User: The target is a four helix bundle protein from Flavobacterium.

Target sequence: MKINLKLTYDQIFAVSKLTHQVYDLPPTVNPNEKEMRSIAYDIADKFMNKYKSIIKKGDVFDKKKTYKMALKFNEAKGLYRIIFDLLGTVNDVYYRAILDRLKNEIEPQIL

Starting binder: MEKILKKIKEAKEAEDDEEFYNALKEIKEEAIKTKAELEKIVADPSYSEEEKETSQKYANLFESVIRDFELFMKMMERKYKKRQ

Computed backbone of the complex, before any changes:
């Protein structure tokens, strides 16, 4: 089952930056944490690859364009949890608002 | 602008992450040069107010792109470091 999202340039970049924090985490032996990190690495890669695509198309100069992204159910749940847990680390009011909006868009689709 | 579009085409043709990263670096370098040229127009009294406003708008766009690329290149570096 796939969850389809319609994202702005800023949302794709904001998610990439937020999920990239996973690469800073120290090693863990906790099995539950290992599983969540595996999902976070997959999400980080998916969004980084989407941003690469935006660059390759020359779309960085068109900030109004929106993009469709399909996430697996587990990826959508993981993204929701990552935003929920880390939203407080986002100091910029605008980026916090667009990430909160994305979290709220995902929530009904993973219930 | 032509030089930046040429470098974007090179990024599109990149075969691996290292080639893509180097292409991003070149795009960023050209964007910095282009932004500086636009800022010279903004500061030059011989240009009309409309030309200065347009140049400032594009200079701000290039600044945003430069900042985004710097951050994204750091994310790529960190990912590459972890995979070593």
């Amino acid at each position: 089952m796939k969850i389809n999202l319609k994202l702005t340039y800023d949302q794709i970049f904001a998610v990439s930056k937020l999920t990239h924090q996973v690469y800073d985490l120290p090693p863990t032996v906790n099995p539950n944490e290992k599983e969540m990190r595996s999902i976070a690495y997959d999400i980080a890669d998916k969004f980084m690859n989407k941003y690469k695509s935006i660059i390759k198309k020359g779309d960085v100069f068109d900030k109004k364009k929106t993009y469709k992204m399909a996430l697996k159910f587990n990826e959508a749940k993981g993204l929701y949890r990552i935003i929920f847990d880390l939203l407080g680390t986002v100091n910029d009011v605008y980026y916090r608002a667009i990430l909160d909006r994305l979290k709220n868009e995902i929530e009904p689709q993973i219930l | 602008m032509e030089k930046i579009l040429k470098k974007i085409k090179e990024a599109k043709e990149a075969e691996d992450d290292e080639e893509f990263y180097n292409a991003l670096k070149e795009i960023k370098e050209e964007a910095i040069k282009t932004k500086a040229e636009l800022e010279k127009i903004v500061a030059d009294p011989s240009y009309s107010e409309e030309e200065k406003e347009t140049s400032q708008k594009y200079a701000n766009l290039f600044e945003s792109v430069i900042r985004d690329f710097e951050l994204f290149m750091k994310m790529m570096e960190r990912k590459y470091k972890k995979r070593q």

Expert: All structures and binding changes here are predictions, not measurements.

User: What do M75→L and R78→N in binder helix 3 do?

Expert: M75 rests on target S16 and H20, while R78 touches H20 and salt-bridges D24. The pair is predicted to be deleterious. L75 keeps both contacts, but N78 only grazes D24, so the lost charge pairing is the likely cost.

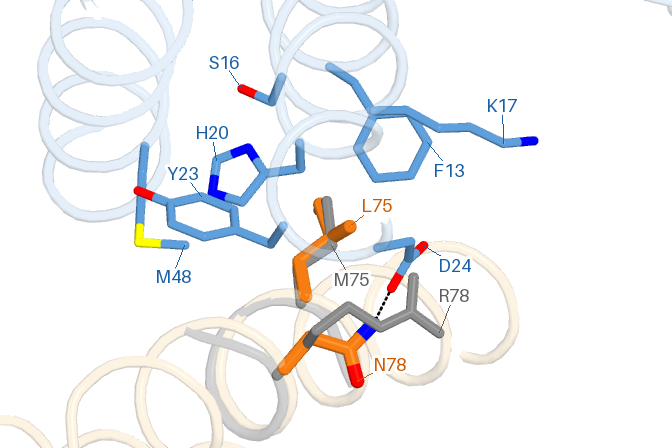
M75→L and R78→N near target S16, H20 and D24, with old side chains gray, new ones orange and target residues blue. In every panel, a dashed line is a polar contact in that particular model; a bond that most other predictions lack is treated as absent in the text.

User: And V65→Y with F72→L, in the same helix?

Expert: V65 contacts target V60 and F61, and F72 lies against M48, Y51 and K52. This variant is computed to be highly unfavorable. No reliable bound arrangement emerges, so contacts cannot explain why.

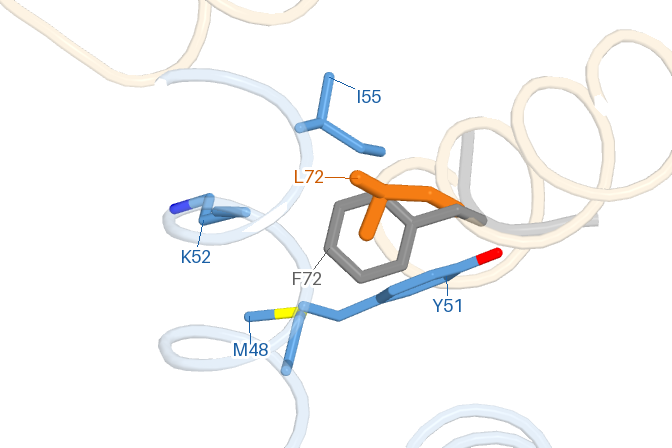
F72→L near target M48, Y51 and K52.

User: What about E13→K with V65→L?

Expert: E13, in helix 1, has no stable target contact, while V65 meets target V60 and F61. The predicted effect is neutral, so the starting design stays. K13 is also unengaged, and L65 keeps valine's partners, suggesting leucine fits, although nearby contacts with target G58 and F61 lapse.

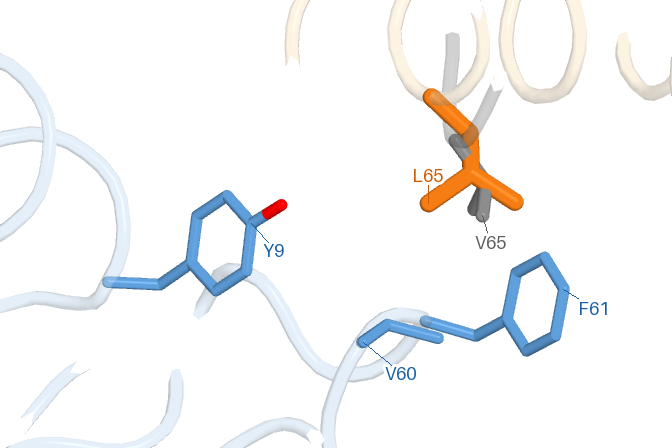
V65→L near target Y9, V60 and F61.

User: How about L61→W with R78→L?

Expert: Binder L61, in helix 3, touches target F61 and K63, and R78 pairs with D24. These substitutions are expected to hurt. W61 loses K63, and L78 only brushes H20 and D24, again suggesting that the salt bridge matters.

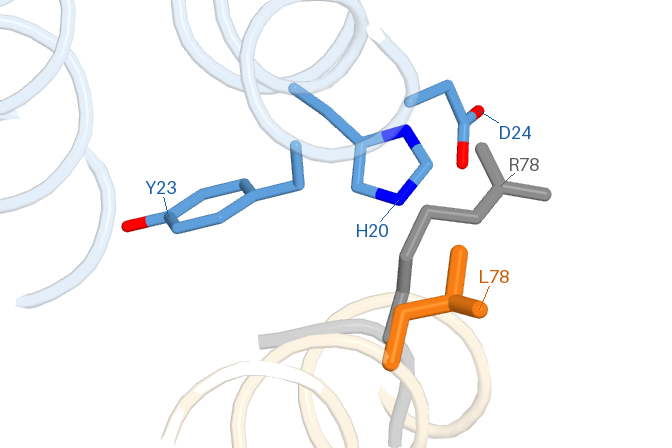
R78→L near target H20, Y23 and D24.

User: What happens with S64→H and D68→Q?

Expert: In helix 3, S64 hydrogen-bonds to target K63, while D68 salt-bridges K63, hydrogen-bonds to Y9 and touches F13. The pair is predicted to be strongly beneficial and becomes the best design so far. Both new residues contact target Y9 and hydrogen-bond to D10, and Q68 also bonds to Y51 and Y95 while retaining F13. Unlike aspartate, glutamine can donate hydrogen bonds to an acid, which probably suits this site, though neither substitution is assessed alone.

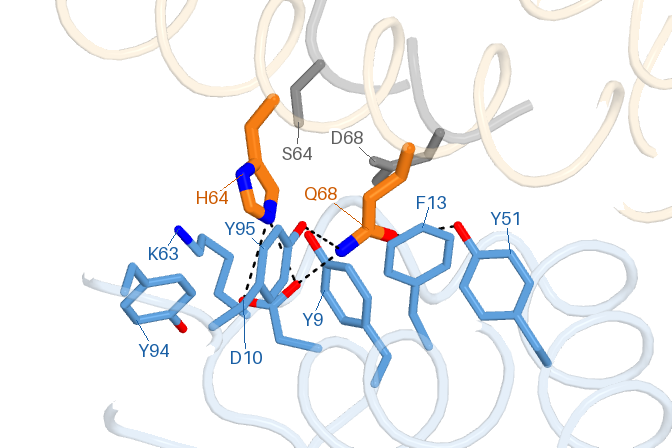
S64→H and D68→Q near target Y9, D10, Y51 and Y95.

User: From there, what about Q68→F with M76→S?

Expert: Q68 bonds to target D10, Y51 and Y95, while M76, further along helix 3, skims M48 and K52. The change is predicted to be very damaging. F68 settles against target Y9, Y51, I54, I55 and V60, but this packing apparently cannot replace the hydrogen bonds. S76 hardly reaches M48.

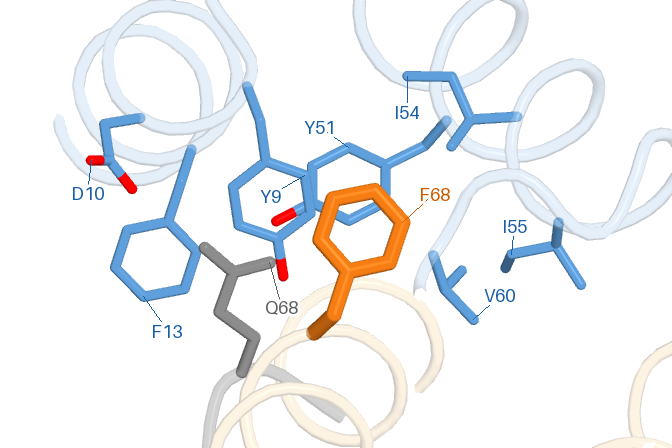
Q68→F near target Y9, Y51 and I55.

User: And H64→I with F69→M?

Expert: H64 touches target Y9 and bonds to D10, and F69, also in helix 3, covers I55 and V60. This is expected to hurt badly. The binder cannot be placed with confidence, so isoleucine's inability to bond with D10 is only a possible cause.

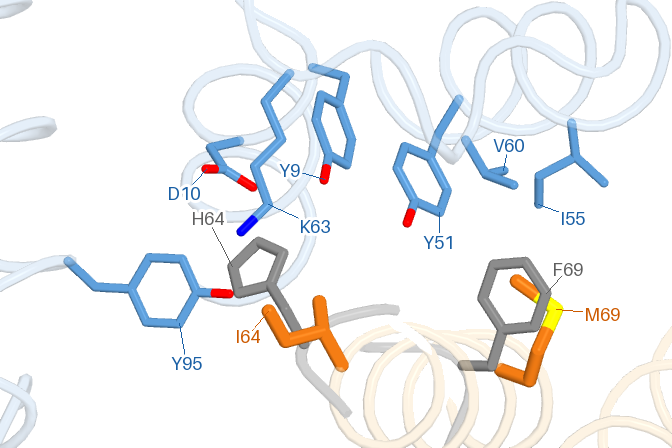
H64→I and F69→M near target D10, I55 and V60.

User: What of V65→F with Q68→A?

Expert: V65 sits on target V60 and F61, and Q68 links D10, Y51 and Y95. The computed result is strongly unfavorable. No dependable complex emerges, though alanine's lack of a polar side chain plausibly contributes.

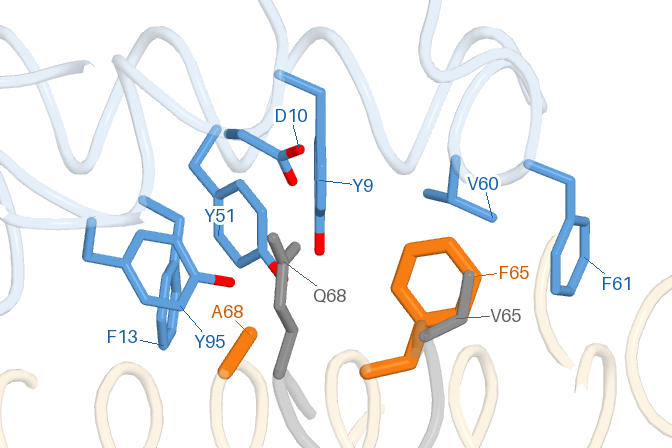
V65→F and Q68→A near target D10, Y51 and V60.

User: And L61→Y with Q68→Y?

Expert: L61 leans on target F61 and K63, while Q68 holds its hydrogen-bond network. Together the tyrosines are predicted to be severely deleterious. The binding geometry is uncertain, leaving the cause open.

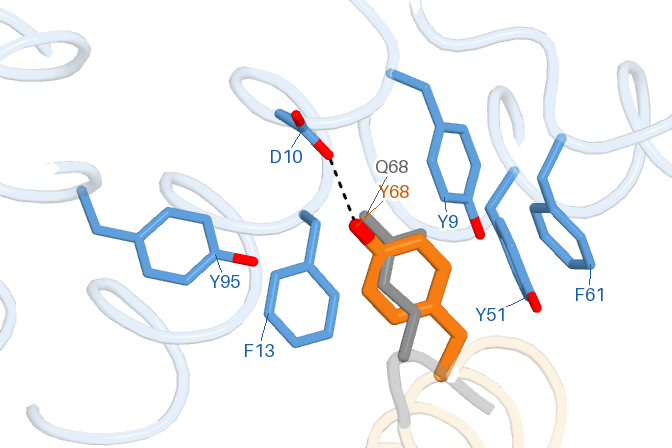
Q68→Y near target D10, Y51 and Y95.

User: What do L24→Q and L61→D do?

Expert: L24, in helix 2, contacts target I55, and L61 contacts F61 and K63. The variant is computed to be unfavorable. D61 gains a salt bridge to K63 but leaves F61, and Q24 scarcely meets I55. The lost hydrophobic packing seems to outweigh the new charge pair.

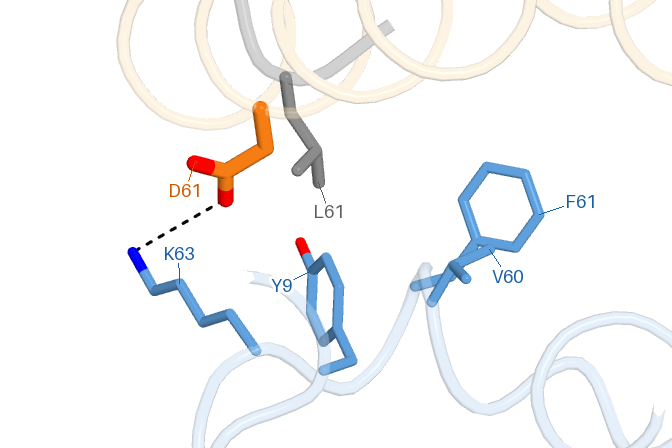
L61→D near target F61 and K63.

User: How about V65→N with L71→I?

Expert: V65 touches target V60 and F61, and L71, also in helix 3, touches F13 and K17. This is predicted to be advantageous and becomes the best design so far. N65 stays against V60 and hydrogen-bonds to its backbone and to target Y9, while I71 keeps leucine's partners. The new bonds are a plausible reason, but the substitutions' effects cannot be separated.

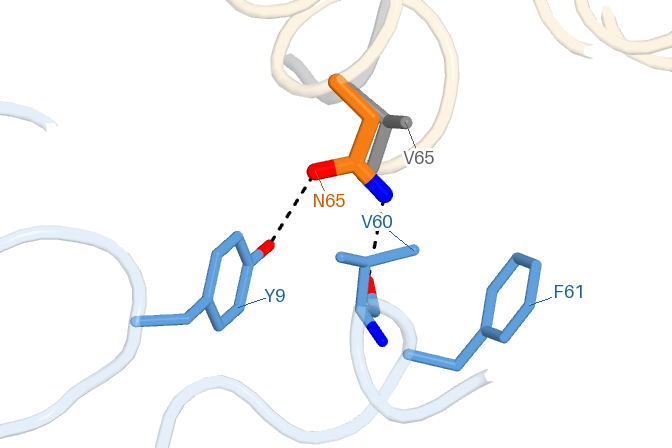
V65→N near target Y9, V60 and F61.

User: On that design, what about I8→V with R78→K?

Expert: I8, in helix 1, meets target G58 and F61, and R78 pairs with D24. Both changes together are predicted to be tolerated, without gain, and are not kept. V8 shifts to target K56, while K78 touches H20 and preserves the salt bridge, suggesting either positive residue serves.

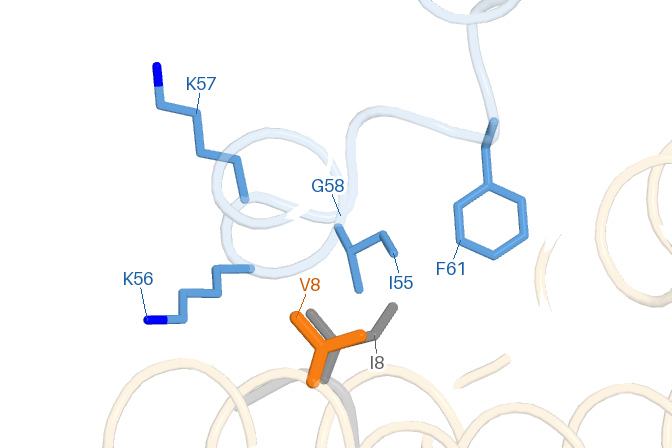
I8→V near target K56, G58 and F61.

User: And S46→K with E63→A?

Expert: Neither S46, in a binder loop, nor E63, in helix 3, steadily contacts the target. The variant is predicted to be neutral and is not carried forward. The replacements make no lasting contact either, which probably explains it.

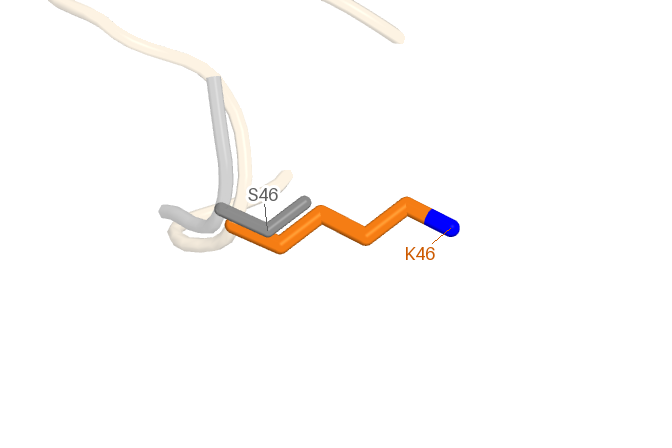
S46→K, with no target residue close enough to draw.

User: What happens with F20→V and F62→L?

Expert: Binder F20, in helix 2, spans target K52, I55 and K56, and F62, in helix 3, meets target F61. The pair is expected to hurt greatly. L62 retains its partner, but V20 loses I55, and binder I8 leaves target G58 and F61. Valine may be too short to cover the ring's patch.

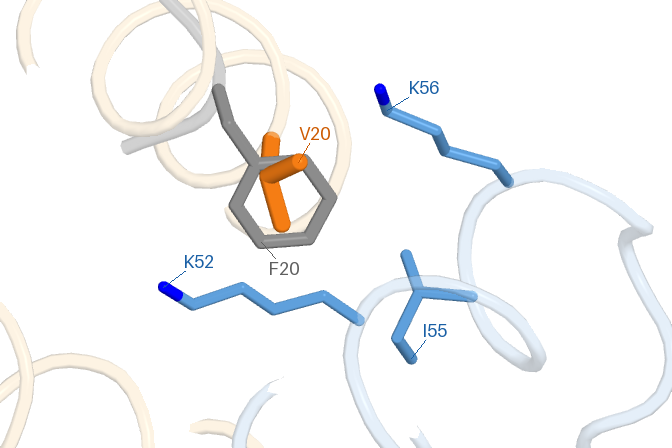
F20→V near target K52, I55 and K56.

User: And F20→I with L61→I?

Expert: F20 covers that same patch, and L61 touches target F61 and K63. This is computed to be very unfavorable. I20 keeps only K52, and I61 just grazes F61, suggesting that shape matters as well as hydrophobicity.

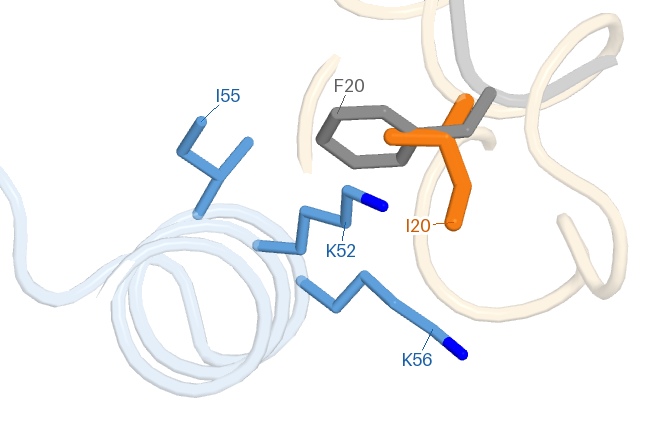
F20→I near target K52, I55 and K56.

User: What about F20→Q with N65→P?

Expert: F20 lies across target K52, I55 and K56, while N65 bonds to Y9 and the V60 backbone. The predicted effect is highly damaging. Q20 trades the packing for a hydrogen bond to K52. P65 touches target V60 and F61 without asparagine's bonds, and may also strain the helix.

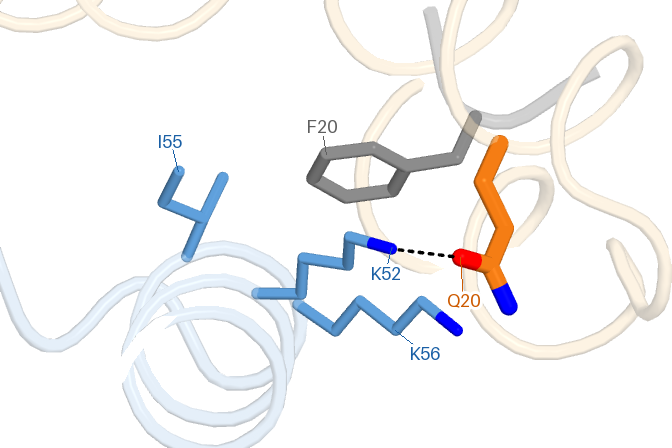
F20→Q near target K52, I55 and K56.

User: How do N65→F and M75→E fare?

Expert: N65 bonds to target Y9 and V60, and M75 now nestles among S16, K17, H20 and M48. They are predicted to be strongly deleterious. F65 keeps both neighbors but neither bond. E75 hydrogen-bonds to S16 and the K17 backbone yet loses M48, so each site may have the less suitable chemistry.

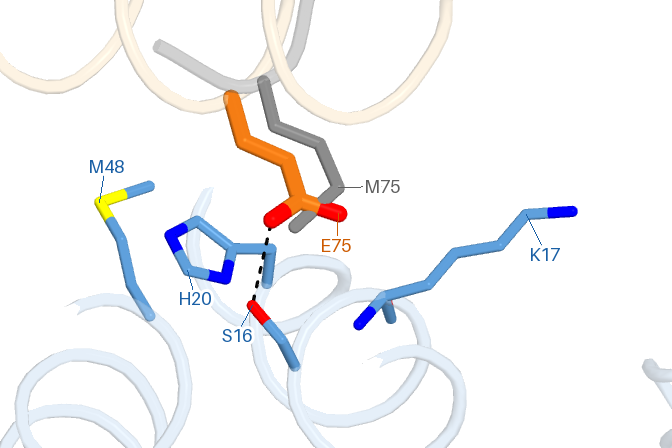
M75→E near target S16, K17, H20 and M48.

User: And H64→Q with F69→Y?

Expert: H64 bonds to target D10 and touches K63, while F69 rests on I55. This variant is expected to hurt considerably. Y69 keeps I55, but Q64 bonds to K63 instead of D10, and binder Q68 loses packing against target Y9 and Y51. A disturbed network around D10 may be responsible.

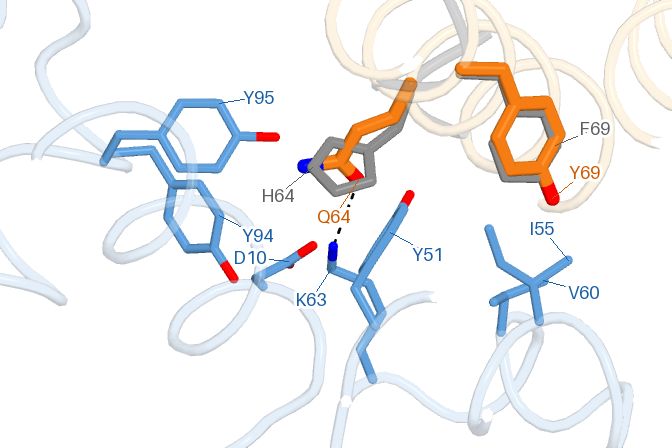
H64→Q and F69→Y near target D10, I55 and K63.

User: Which design is best overall, and what does this target want?

Expert: The best carries S64→H, V65→N, D68→Q and L71→I. It is predicted to be far more favorable than the start, with a confidently modelled interface.

Final binder: MEKILKKIKEAKEAEDDEEFYNALKEIKEEAIKTKAELEKIVADPSYSEEEKETSQKYANLFEHNIRQFEIFMKMMERKYKKRQ

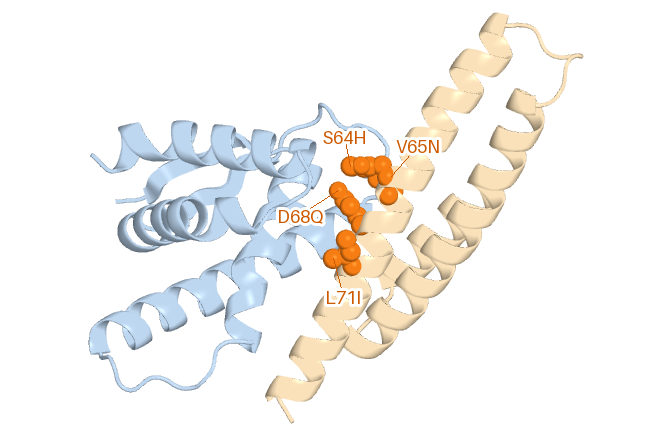
The final complex, with the target pale blue, the binder pale orange and substituted side chains as orange spheres.

The predictions favor a polar cluster on binder helix 3: histidine at 64 for target D10, asparagine at 65 for Y9 and the V60 backbone, and glutamine at 68 for D10, Y51 and Y95. Around it they favor hydrophobic packing, with binder F20, L24 and F69 on target I55, binder L61 and F62 on target F61, binder I71 on target F13, and binder F72 and M75 on target M48. Arginine or lysine at 78 suits target D24, while binder D17 and K79, never varied, pair with target K52 and D45.

Because the substitutions come in pairs, individual blame is uncertain. Still, the predictions argue against aromatics at binder positions 65 or 68, proline at 65, smaller residues at 20, replacing L61 or H64, and removing the positive charge at 78.